Client: Which surface of the target does the binder cover?

The target, a bacterial CSD domain-containing protein: MSAREQGTVKWFNNSKGYGFIKRDSGDDIFVHYTSIKGSGFRSLEQGQRVEFSVAQGKKGLQAQDVVVLD

The starting design, a 75-residue minibinder: SEEELEKLMEILRSAISIMSQFVADDPKFKKKLNSIKRSVKRARKEGASEEALEKLIEALAALFDEYLEEEEEED

Computed backbone of the complex, before any changes:
């Protein structure tokens, strides 16, 4: 089981399908809409609390298995 | 509003920081990012409108979209 972190969505562009999460641990991290769990519209809003795993992608660190905690 | 301007500036700061890490190895995108960084610095000094800041955010988003599309082609 991958370690899970919590953070706050800093910004998300619904038309482009990506954004940034402010990690509670410090640095911001990239999130792509395909990494958001769920069905229907997979999007985030500024200020939402989220839980996610951190993965090393080809493009650097990115959030995976993002779930809104709300 | 003043609150909206502050939010837009923080988004720009955060986006630039993350994108700088992503494009560090690609001189083409690094050059384009540096151009946007200069525009953001100027906007901060001159007190840009919400519309001007939103256009800068769109420019960063478009640059990042272009970067992500190129990476997908290779993998």
């Amino acid at each position: 089981m991958s370690a899970r972190e919590q953070g706050t969505v800093k910004w998300f562009n619904n038309s482009k399908g990506y954004g940034f999460i402010k990690r509670d641990s410090g640095d911001d991290i990239f999130v792509h809409y395909t990494s958001i769990k769920g069905s229907g519209f997979r999007s985030l809003e500024q200020g939402q609390r989220v839980e996610f795993s951190v993965a090393q992608g080809k493009k650097g660190l990115q959030a995976q298995d993002v779930v809104v905690l709300d | 509003s003043e609150e909206e301007l502050e939010k837009l500036m923080e988004i720009l700061r955060s986006a630039i920081s993350i994108m700088s890490q992503f494009v560090a190895d690609d001189p083409k995108f690094k050059k384009k990012l540096n151009s946007i960084k200069r525009s953001v610095k100027r906007a901060r000094k001159e007190g840009a409108s919400e519309e001007a800041l939103e256009k800068l955010i769109e420019a960063l988003a478009a640059l990042f979209d272009e970067y992500l599309e190129e990476e997908e082609e290779e993998d």

Consultant: The site is a sheet face bearing the aromatic rings of Trp11, Tyr18, Phe20 and Phe30, alongside Asp28 and several lysines. Every structure and binding outcome here is computed, not measured.

Client: Does the replacement D75Y reduce the binder's affinity?

Consultant: No, predicted affinity seems about steady. With either residue at its tip, the binder has no reliable placement on the target. The starting design remains the template, the best so far, on which each variant is built.

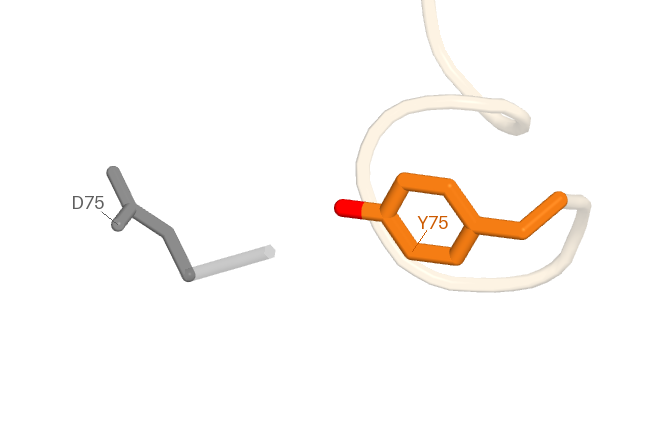
D75Y, with the old binder laid onto the new pose, shows the old side chain in gray and the new in orange; target residues, blue in close-ups, are too distant to draw. Only one of the repeated predictions is pictured each time, with dashes for its possible hydrogen bonds; the text counts only contacts that most of the models share.

Client: For K7R+F22W, which way does binding move?

Consultant: Upward: modelled binding improves, and this becomes the template. The binder now settles into a definite position, its first helix setting Arg7 against target Gln46 and Trp22 against target Phe30, Lys59 and Gly60. Tryptophan's broader ring may supply an anchor, though either replacement could contribute.

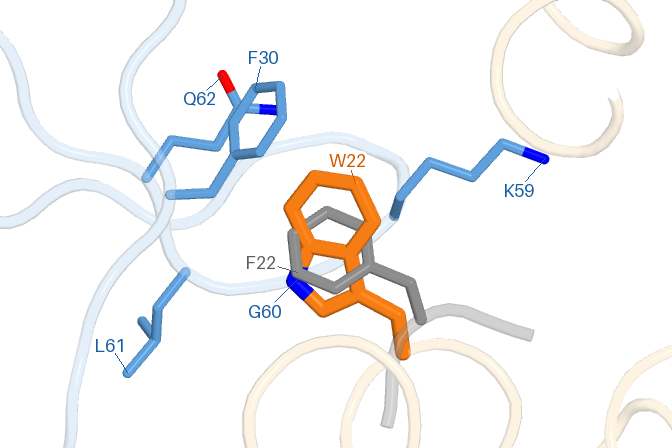
F22W beside target Phe30, Lys59, Gly60, Leu61 and Gln62.

Client: Is binding better after W22D, or not?

Consultant: Not. It's predicted to be far worse, and the placement becomes uncertain. A small, charged aspartate presumably cannot cover the surface that tryptophan does.

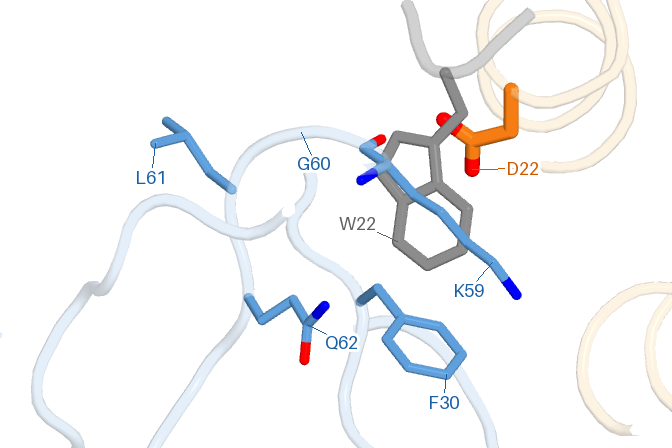
W22D with target Phe30, Lys59, Gly60 and Leu61.

Client: Does S14A+W22M reduce affinity?

Consultant: Yes, computed affinity seems to decrease. Binder Ala14 lacks serine's hydrogen bond to target Asp28, and Met22 touches target Lys59 but no longer Phe30 or Gly60. A flexible chain may be a poor substitute for a flat ring, but the two effects aren't separated.

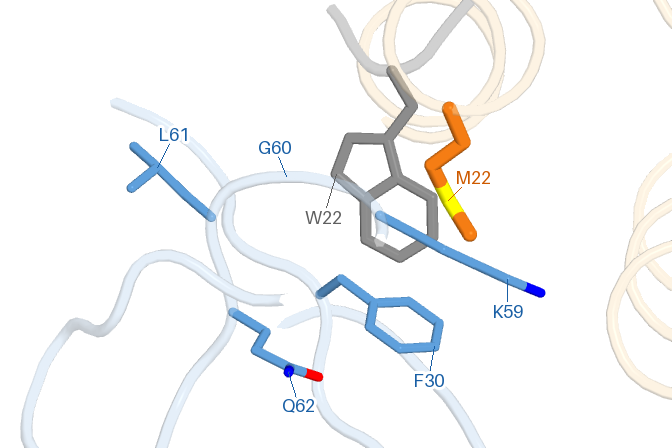
W22M near target Phe30, Lys59, Gly60 and Leu61.

Client: In which direction does A15I+W22Y shift binding?

Consultant: Downward: predicted binding deteriorates. Binder Tyr22 keeps tryptophan's neighbours and hydrogen-bonds to the backbone of target Leu61, while Ile15 reaches target Trp11 as well as Phe20. However, binder Arg7, Glu10 and Ser14 each lose a contact, suggesting that the helix sits less well.

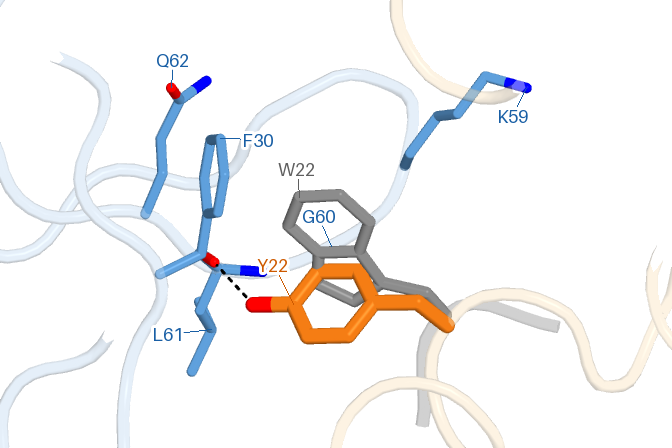
W22Y alongside target Phe30, Lys59, Gly60 and Leu61.

Client: Is binding better with E10Y+S14R?

Consultant: No, it's expected to be much worse, with no dependable placement. The replacements remove binder Glu10, which pairs with target Lys10, and binder Ser14, which sits against target Phe20 and Asp28. Arginine may be too long for that space.

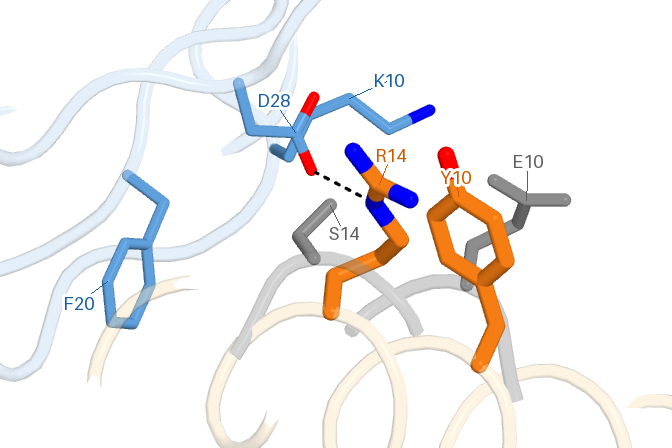
S14R and E10Y with target Lys10, Phe20 and Asp28.

Client: Does I11Y+S14I lower affinity?

Consultant: Yes, modelled affinity seems to fall. Binder Tyr11 adds target Phe20 to the existing Trp11 contact, but Ile14 cannot make serine's hydrogen bond to target Asp28, and binder Arg7 leaves target Gln46. The added bulk may displace the helix.

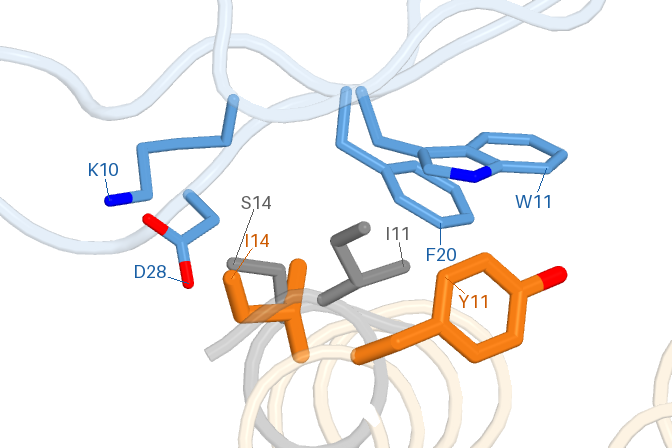
S14I and I11Y beside target Lys10, Trp11, Phe20 and Asp28.

Client: For the D25R variant, what is the direction of any change?

Consultant: Upward: predicted binding improves, so Arg25 joins the template. Neither residue at this binder loop position holds a lasting target contact. The only new encounter brings binder Arg13 near target Lys22, a like charge, so the contacts don't explain the gain.

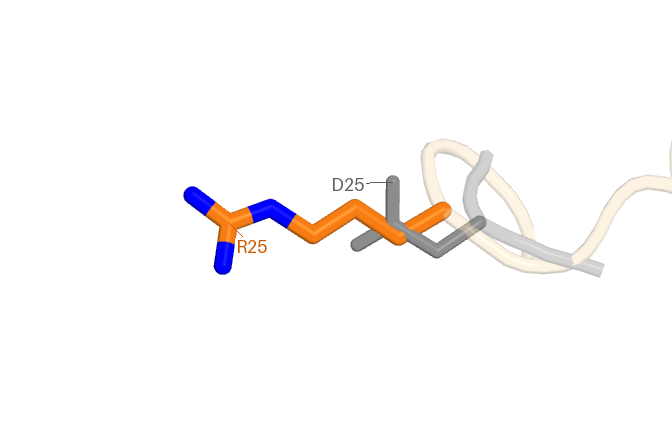
D25R, with no target residue near enough to draw.

Client: Is binding better after S14A+F64L, or not?

Consultant: Better, yes, by prediction, and both enter the template. In the binder's third helix, Leu64 meets target Tyr18, Phe20 and Phe30, as phenylalanine does. Binder Ala14 stays against target Phe20 and Asp28, so serine's hydrogen bond appears dispensable. Binder Asp65 and Glu70 also gain contacts with target Tyr18 and Lys59, respectively. The smaller side chains may seat the helices better, though neither earns the credit alone.

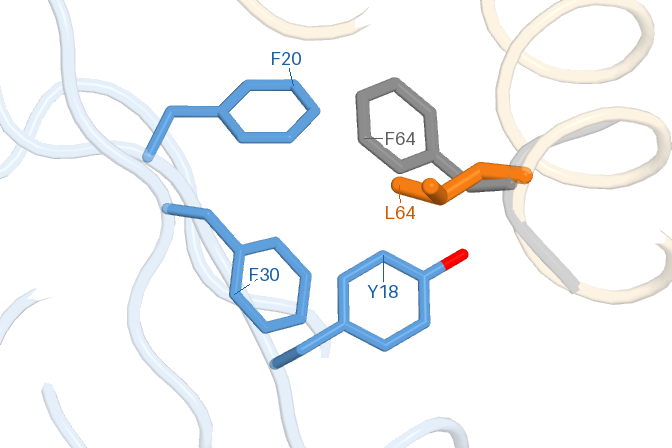
F64L with target Tyr18, Phe20 and Phe30.

Client: Does A14K+A61F reduce affinity?

Consultant: Yes, computed affinity seems to drop steeply, and no clear binding position remains. Binder Ala61 lies against target Lys16, close enough for its backbone to hydrogen-bond to target Tyr18. Both alanines probably occupy tight spaces, and a lysine at binder position 14 could also repel target Lys10.

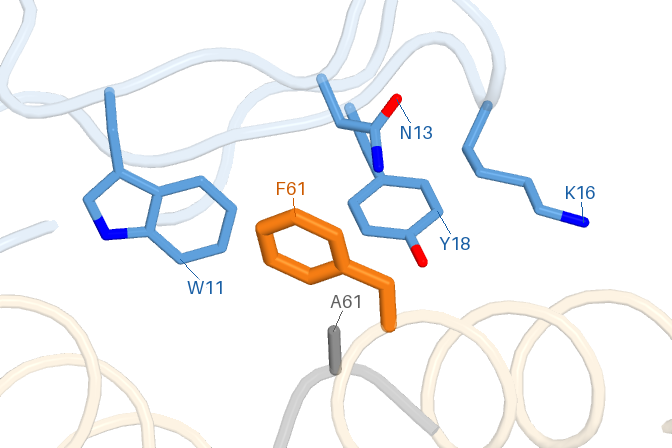
A61F near target Trp11, Asn13, Lys16 and Tyr18.

Client: Which way does binding go with Y67F+E72I?

Consultant: Sharply downward, in the prediction. Binder Phe67 still touches target Lys59, but backbone hydrogen bonds to that lysine from binder positions 67 and 70 disappear, as does binder Trp22's bond to the target Leu61 backbone. Ile72 also loses glutamate's glancing contact with target Lys58. Together the replacements seem to loosen the hold on this target loop.

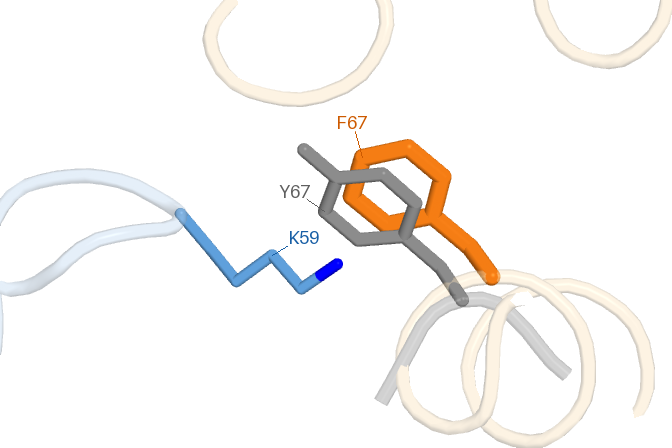
Y67F beside target Lys59.

Client: Is binding better after A15L+Q21M?

Consultant: No, it's modelled as far worse. Binder Leu15 gains target Trp11, but binder Ala14 leaves target Phe20 and Asp28, and binder Ile18 leaves target Ile29. Met21 loses glutamine's faint contact with target Leu61. As with isoleucine, bulk at position 15 may lever the helix away, although neither case isolates it.

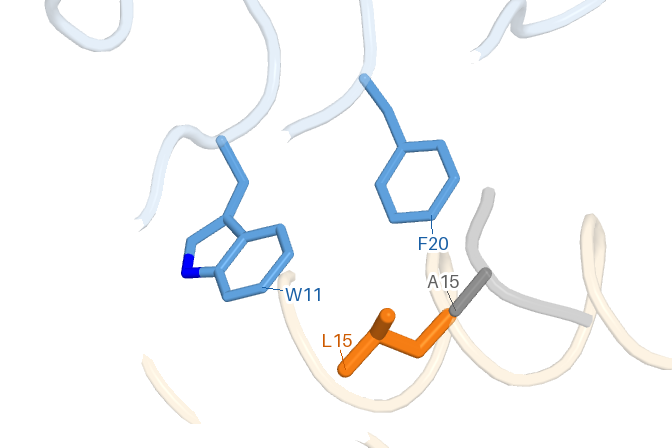
A15L with target Trp11 and Phe20.

Client: Does I18R+A61E weaken affinity?

Consultant: Yes, predicted affinity seems to decrease greatly, leaving the placement unresolved. Binder Ile18 rests on target Phe20, Asp28, Ile29 and Phe30, and binder Ala61 adjoins target Tyr18. Burying charges against this largely nonpolar surface is probably costly.

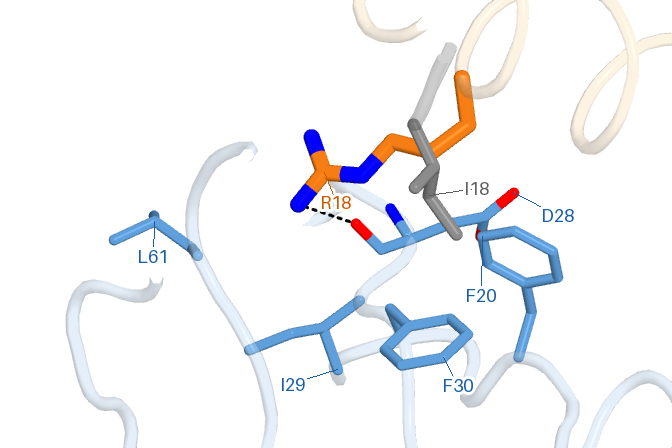
I18R among target Phe20, Asp28, Ile29, Phe30 and Leu61.

Client: For I18V+D26R, which direction does binding take?

Consultant: Upward: computed binding improves, making this the template. Binder Val18 gives up target Phe30 but keeps Phe20, Asp28 and Ile29. Binder loop position 26 has no persistent target contact before or after. Either valine's smaller size or the changed loop charge might help; the contacts don't settle it.

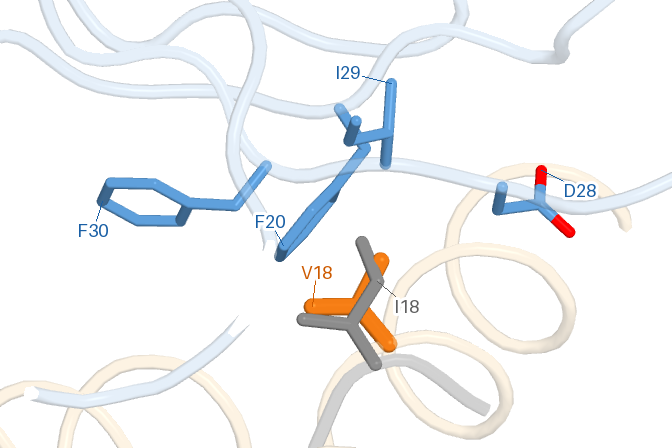
I18V with target Phe20, Asp28, Ile29 and Phe30.

Client: Is binding better after E71V+E72D, or not?

Consultant: Not. It's predicted to be worse. In the binder's tail, Val71 gains contact with target Lys59. The shorter Asp72 keeps the salt bridge to that lysine but loses glutamate's packing against it and target Lys58. Binder Tyr67 also loses a backbone hydrogen bond to Lys59. These losses may outweigh the gain.

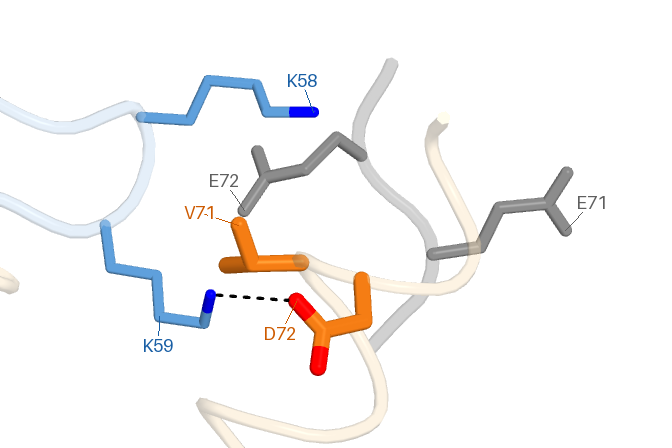
E72D and E71V near target Lys58 and Lys59, with the old binder laid onto the new pose.

Client: Does E10D+E71V reduce affinity?

Consultant: Yes, modelled affinity seems to decrease. Binder Asp10 forms a salt bridge with target Lys10, which Glu10 only grazes in this template. Val71 again meets target Lys59, and binder Tyr67 again loses its backbone bond there. That recurrence casts suspicion on valine without proving it responsible.

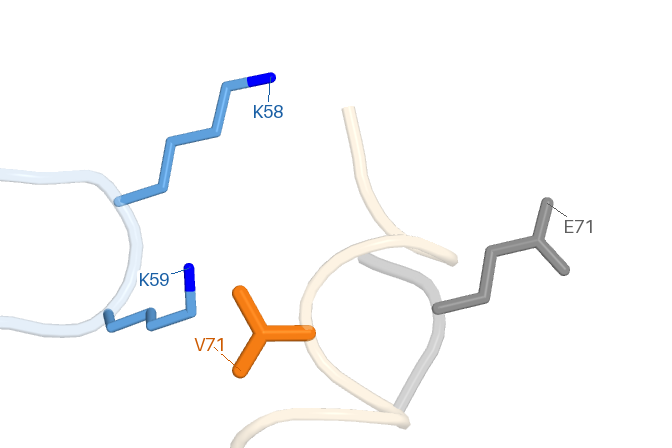
E71V beside target Lys58 and Lys59, with the old binder overlaid on the new pose.

Client: For K30R, does binding move in either direction?

Consultant: There is no appreciable predicted change, so the template stays. This position in the binder's second helix keeps its positive charge, and neither side chain consistently reaches the target.

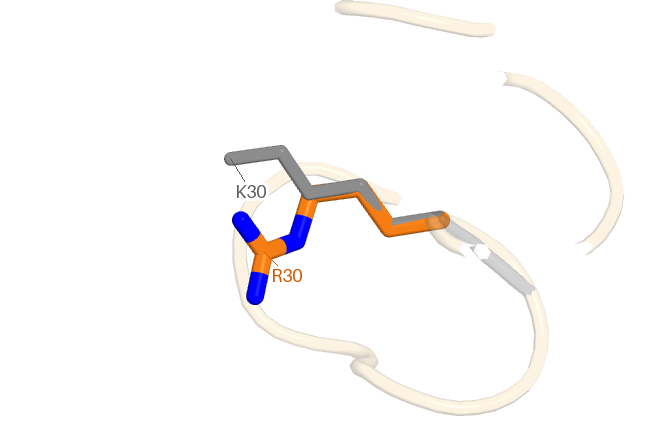
K30R, with no target residue close enough to show.

Client: Which design is best overall?

Consultant: The one carrying K7R+S14A+I18V+F22W+D25R+D26R+F64L. It is predicted to bind far better than the start, with a confidently modelled interface.

Its sequence: SEEELERLMEILRAAISVMSQWVARRPKFKKKLNSIKRSVKRARKEGASEEALEKLIEALAALLDEYLEEEEEED

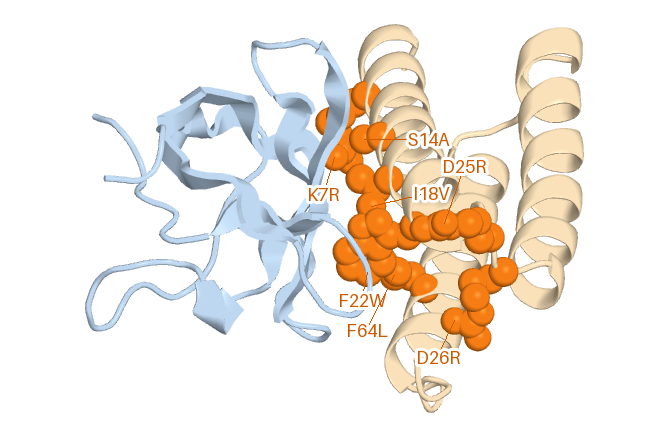
The whole final complex, with the target pale blue, the binder pale orange and side chains that differ from the start as orange spheres.

Client: What does this target want from a binder?

Consultant: The predictions favor compact nonpolar side chains over its aromatic face: binder Ile11 on target Trp11; binder Ala14, Ala15 and Val18 around target Phe20; and binder Leu64 and Leu68 across target Tyr18 and Phe30, with a small Ala61 nearby. Binder position 22 favors a large ring, with tryptophan covering target Phe30 and hydrogen-bonding to the target Leu61 backbone.

Around that core they favor polar partners: binder Arg7 for target Gln46; binder Arg13, Ser17 and Gln21 for target Asp28; binder Asp65 for target Lys16; and binder Tyr67, Glu70 and Glu72 for target Lys59. Arginine helps at binder position 25, and possibly 26, without lasting contact.

They disfavor aspartate at binder position 22. Judging only from paired replacements, they also disfavor bulk at 14, 15 and 61, charge at 18 and 61, and tail changes that cost hydrogen bonds to the target's Lys59 loop, even when new contacts appear.